Side chain swaps in a nanobody against a Paenibacillus GAF domain

The surface this nanobody covers on its target, a GAF domain-containing protein from Paenibacillus, is formed mainly by two helices, one near each end of the chain, and by the loops beside them. It mixes alanine, leucine and methionine with acidic and basic side chains. All structures and effects described here come from computer modelling, and none has been confirmed by experiment.

Target sequence: MTARGHPTNLQTELDALRLATSSDFAAAAFAGGADRGIRWIGASGSVGERYRLLVEKESAADRGIAGWVVRHGRPFVVCGTESNAEGRRTKYPLLLAEKLTAIAAVPIRDGADVVGALLIGQRTERAYDPADTEMLEREAERRRLSAYAGGPVR

Starting nanobody: DVQLVESGGGLVQPGGSLRLSCAASGDISSFQGVGWYRQAPGKQRELVATIRSDGRPDYADSVKGRFTISRDNAKNTVYLQMNSLRPEDTAVYYCNAASRNPRKGIDDYWGQGTLVTVSS

Residues are numbered sequentially along each chain, without an antibody numbering scheme. Every swap is in the binder, and each variant is built on and compared with the running best, initially the starting nanobody.

The first variant is Q32N/K104N. Q32 in CDR1 rests against target A20, while K104 in CDR3 only grazes target E139. Predicted binding is much stronger, and this becomes the running best. N32 keeps the A20 contact and adds a hydrogen bond to target S22. N104 lies against target A131, hydrogen bonds to its backbone and uses its own backbone to bond with target R138. Short amides may suit these polar partners, though the gain cannot be divided between the swaps.

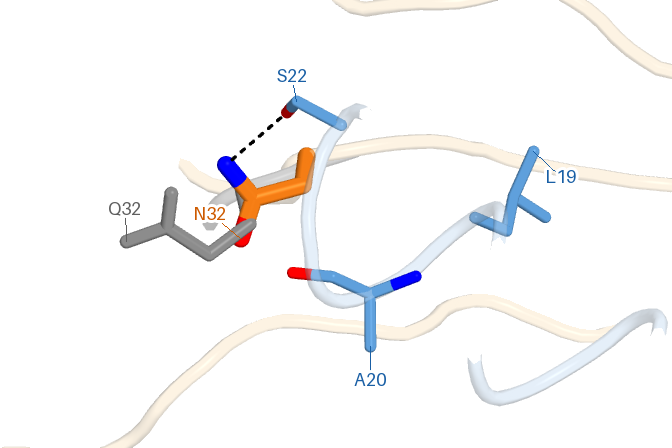
Q32N beside target L19, A20 and S22, with the old side chain gray, the new one orange and target residues blue. Here and below, any dashes link polar atoms that lie close in one sampled model; only those that persist from model to model count as bonds in the text.

Next comes G33F/D108L. G33 in CDR1 hardly reaches target L19, and D108 in CDR3 forms salt bridges with target R4 and R142. The modelled interaction gets weaker, so both swaps are dropped. F33 packs against target A16 and L19, and L108 against A16, but the salt bridges disappear, as does the bond from binder N32 to target S22. The added nonpolar contact may not repay those losses.

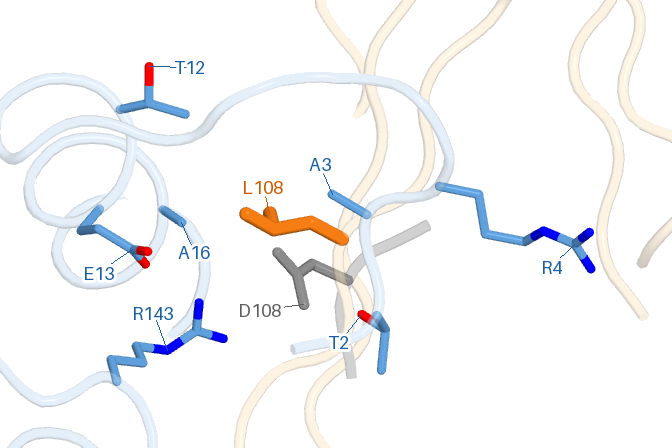
D108L near target R4, E13, A16 and R143.

P57I/D58E alters neighbours in CDR2. P57 has no lasting target contact, while D58 pairs with target R18. The predicted effect is positive, and both swaps join the running best. I57 also stays clear of the target, E58 retains the salt bridge, and binder N32 gains a hydrogen bond to the backbone of target A20. A longer acid or the removal of proline could ease the fit, but the contacts do not settle the cause.

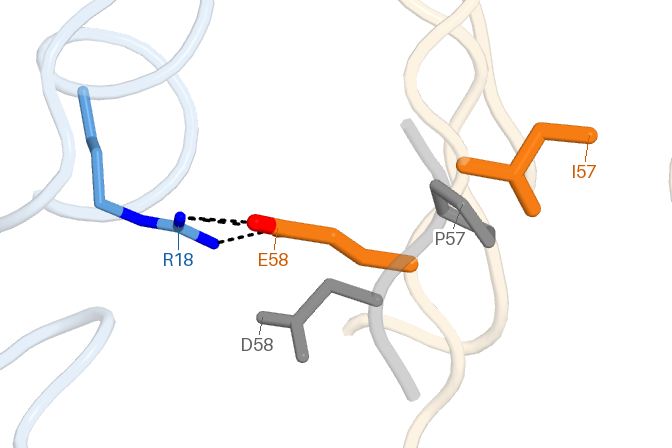
D58E and P57I, shown with target R18.

S99N changes a CDR3 serine that just brushes target A20. Predicted binding is essentially unchanged, and S99 stays. The asparagine makes the same glancing contact, suggesting that neither side chain contributes much.

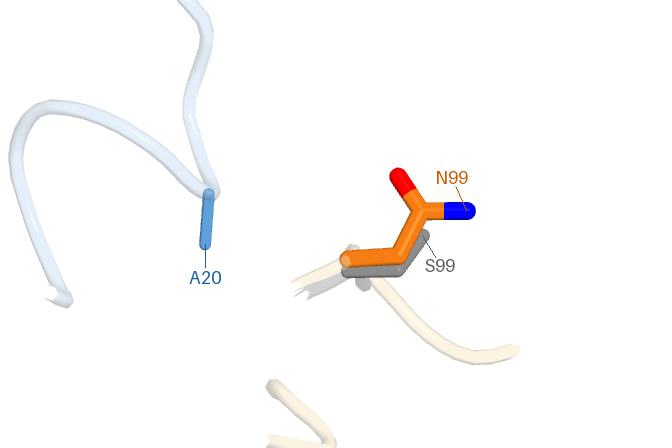
S99N beside target A20.

A98V enlarges a CDR3 alanine that sits against target A20. This swap is predicted to boost binding and enters the running best. Valine reaches target A16 and L19 as well as A20, and binder I106 now touches target L17, although some framework contacts with target H6 are lost. The extra methyl groups probably fill space over the nonpolar face of the helix. Because the swap is made alone, the credit belongs to it.

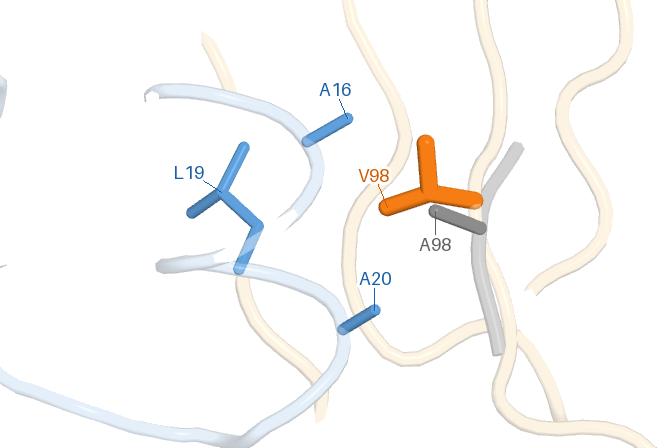
A98V with target A16, L19 and A20.

I106V shortens a CDR3 residue that spans both target helices, packing against L17, A20, M135 and E139 while its backbone hydrogen bonds to E139 and R142. The modelled interaction is about as strong as before, and I106 is retained. Valine gives up L17 but preserves the other contacts, so that additional reach appears dispensable.

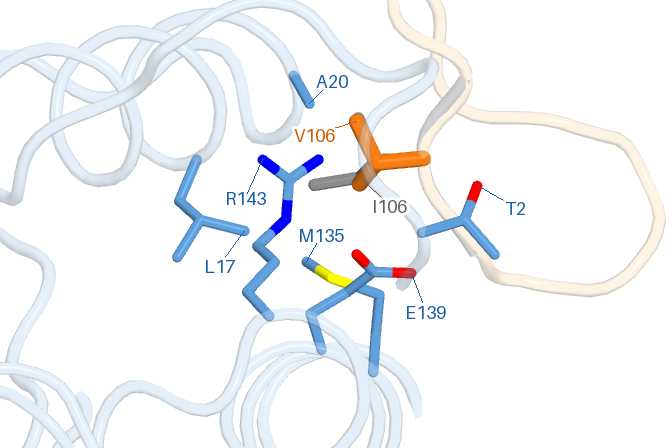
I106V among target L17, A20, M135 and E139.

D108E lengthens the acid that, in the running best, pairs with target R142 and R143. The predicted effect is neutral, so D108 remains. Glutamate keeps the salt bridge to R143 and loses the one to R142. A negative charge near these arginines may matter more than the exact pairing.

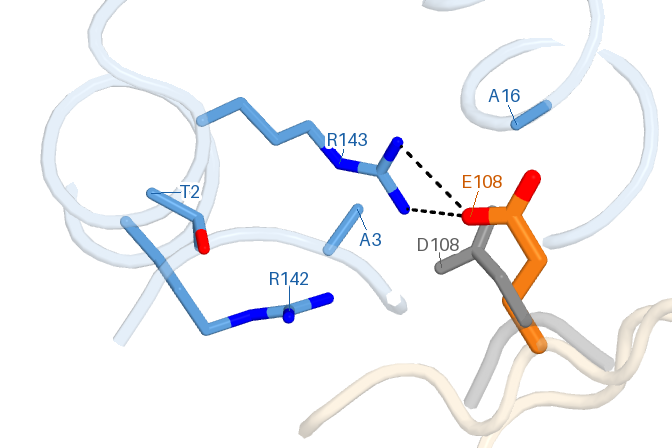
D108E near target R142 and R143.

R52Y/V98Q involves CDR2 and CDR3. R52 lies against target L19 and hydrogen bonds to the backbone of S23, close to the like charge of R18, while V98 covers target A16, L19 and A20. This variant is far inferior by the score and is discarded. It yields no reliable docking arrangement, so its contacts cannot be read. A polar amide on a nonpolar patch and the loss of arginine's backbone bond are both plausible causes.

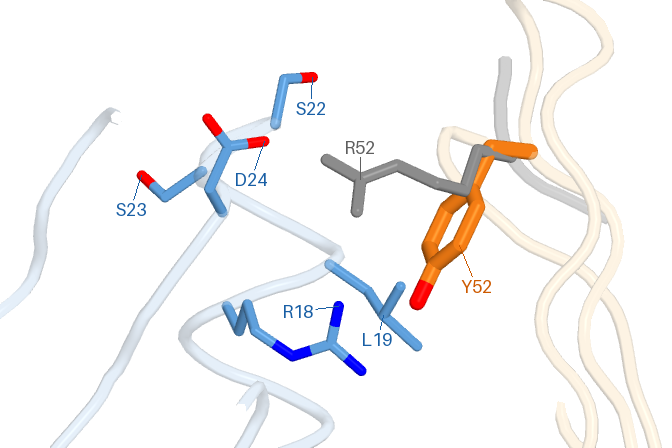
R52Y laid onto the earlier design's pose, near target R18, L19, S22, S23 and D24.

I106T puts a hydroxyl in place of part of the isoleucine that contacts target L17, A20, M135 and E139. Predicted binding barely moves, and isoleucine stays. Threonine loses L17 and M135, keeps the backbone bonds and adds hydrogen bonds to target E139, R142 and R143. Polar bonding seems to offset the lost packing, as might be expected where nonpolar and charged surfaces meet.

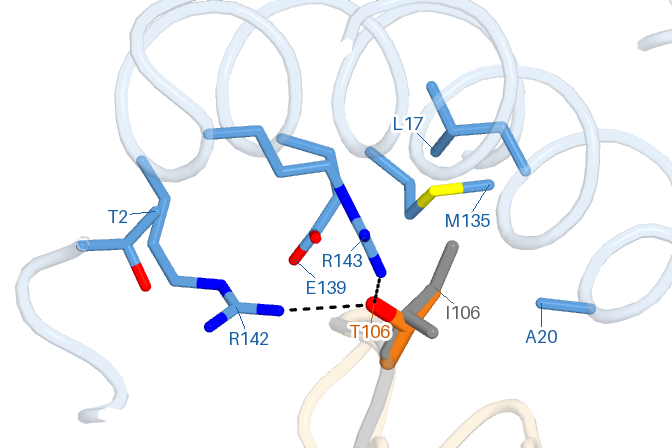
I106T among target L17, A20, M135, E139, R142 and R143.

N32Q/E58F restores the original glutamine where N32 touches target A20, and replaces the acid paired with target R18. The pair is predicted to diminish binding and is not kept. Q32 still touches A20, but F58 scarcely meets R18, and binder R100 loses its salt bridge with target D132. The missing charge pairs are a likely cause, although the reversal at position 32 may contribute.

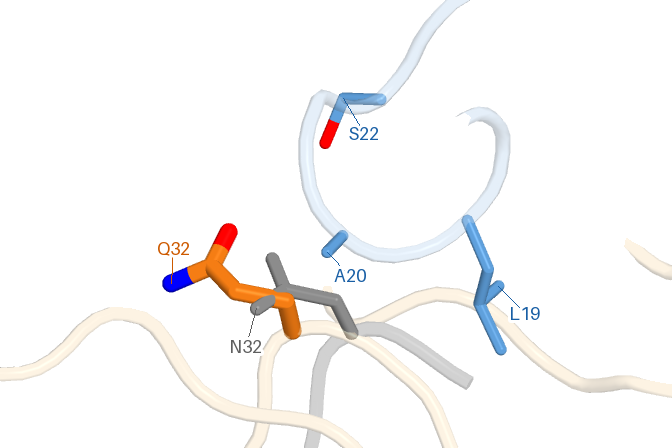
N32Q beside target L19, A20 and S22.

In E58Y/I106L, the residues replaced are the salt bridge partner of target R18 and the isoleucine lying across both helices. The predicted effect is strongly negative, leaving the running best unchanged. No dependable pose emerges. Tyrosine cannot supply a negative charge, and leucine branches farther from the backbone than isoleucine, valine or threonine. Either difference could be responsible.

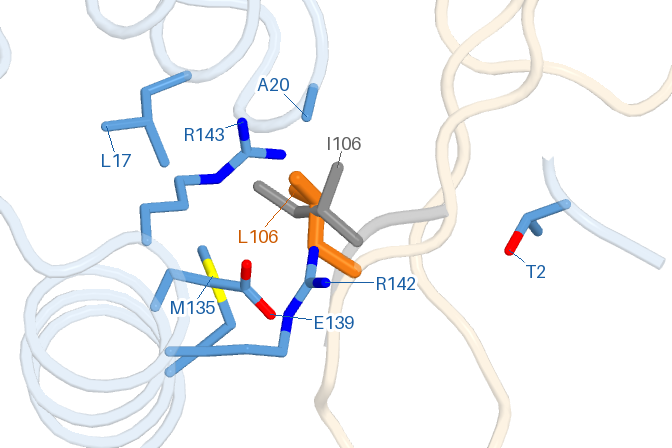
I106L with target L17, A20, M135, E139 and R142.

R100N replaces the CDR3 arginine that forms a salt bridge with target D132. Predicted binding is weaker, so R100 is kept. Asparagine makes only a faint contact with target A20. Being shorter and uncharged, it cannot reproduce the pairing, and this single swap is good evidence that the arginine is useful in the model.

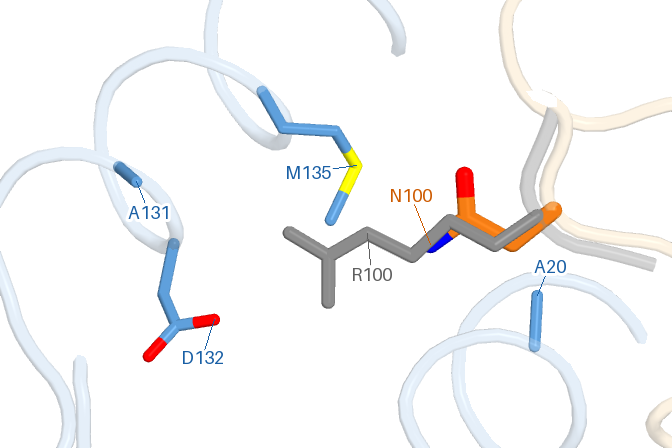
R100N near target A20, A131, D132 and M135.

V34M/D108N combines a CDR1 position that has no consistent target contact with the acid bound to target R142 and R143. The variant is inferior by the score and is set aside. M34 makes no steady contact either, and N108 merely skims target A16 and R143. Asparagine is close to aspartate in size, which points to charge and agrees with the leucine and glutamate variants. Methionine could also be disturbing the nanobody internally.

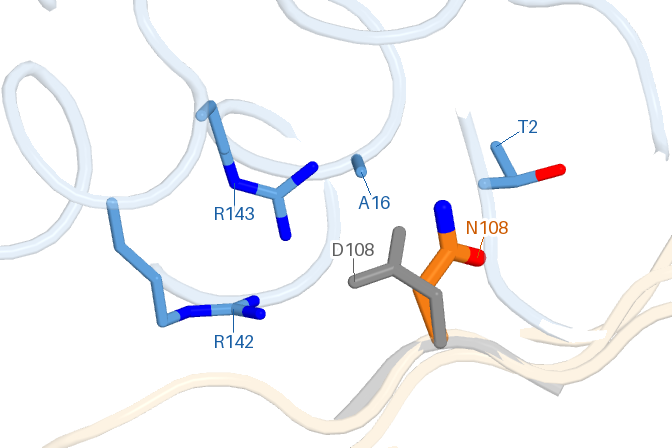
D108N near target A16, R142 and R143.

N32F/R52S replaces the asparagine on target A20 and the arginine that reaches target L19 and the S23 backbone. The modelled interaction gets much weaker, and neither swap is carried forward. F32 still packs against A20, but S52 loses steady contact with the target, and binder D108 no longer pairs with target R142. Serine is probably too short to stand in for arginine, though the bulky ring may share the blame.

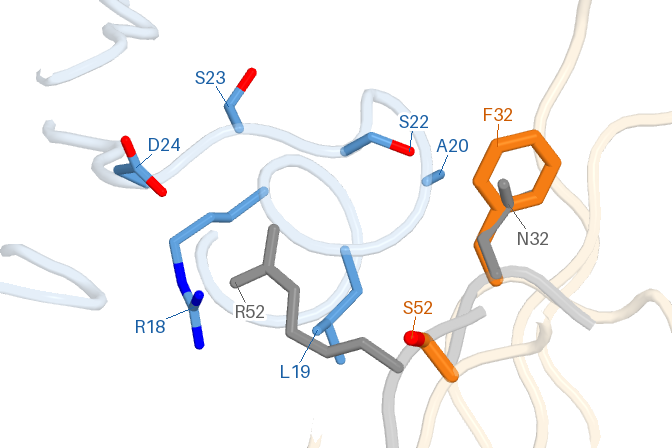
R52S and N32F with target R18, L19, A20, S22, S23 and D24.

N32Y/R103P changes that same asparagine on target A20, along with a CDR3 arginine whose backbone hydrogen bonds to target R138. Predicted binding falls sharply, and the running best stands. Y32 keeps the A20 contact, P103 has no stable partner, and binder R45 and L47 lose contacts with target T12 and D15. Proline may reshape the loop, or tyrosine may crowd its site, and this pair cannot separate the two.

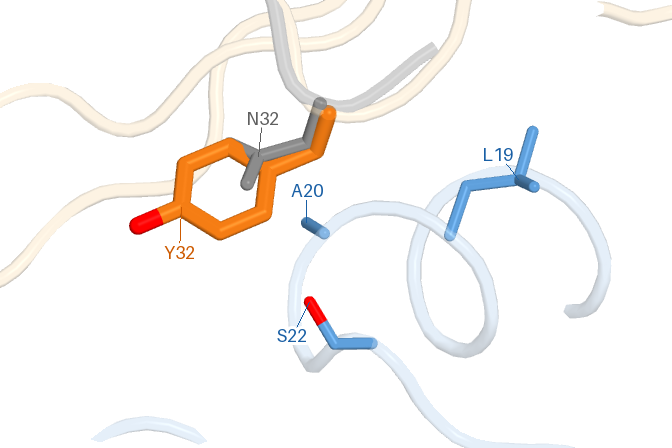
N32Y beside target L19, A20 and S22.

The best design overall carries Q32N/P57I/D58E/A98V/K104N. Its interface is modelled with confidence, and its predicted binding is much stronger than that of the starting nanobody.

Final nanobody: DVQLVESGGGLVQPGGSLRLSCAASGDISSFNGVGWYRQAPGKQRELVATIRSDGRIEYADSVKGRFTISRDNAKNTVYLQMNSLRPEDTAVYYCNAVSRNPRNGIDDYWGQGTLVTVSS

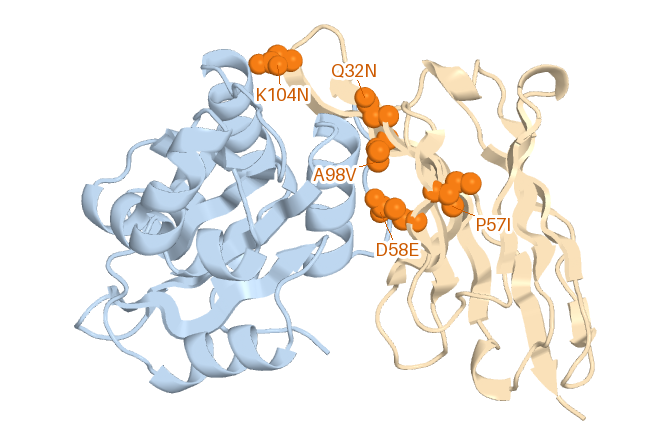
The whole final complex, with the target pale blue, the binder pale orange and the side chains that differ from the start as orange spheres.

Against this target, the predictions favor compact nonpolar packing surrounded by matched charges. Binder position 98 does well with valine over target A16, L19 and A20. Position 106 accepts isoleucine, valine or threonine, all beta-branched and all preserving the backbone bonds to target E139 and R142. Around this centre, the model favors arginine at 100 for target D132, an acid at 58 for target R18, and either acid at 108 for the arginines at the end of the second helix. It also favors keeping R52 against target L19 and S23, and asparagines at 32 and 104. The binder's R56 pairs with target D24, and its framework residues Y37 and L47 meet target D15, but these positions are untested.

The clearest thing to avoid is trading the charge at 100 for a short neutral amide. Uncharged residues at 58 or 108, replacements for R52, aromatic rings at 32 or 33, glutamine at 98, proline at 103 and leucine at 106 all appear in variants with weaker predicted binding. Each comes with a second swap, however, so these are cautions whose individual costs remain unknown.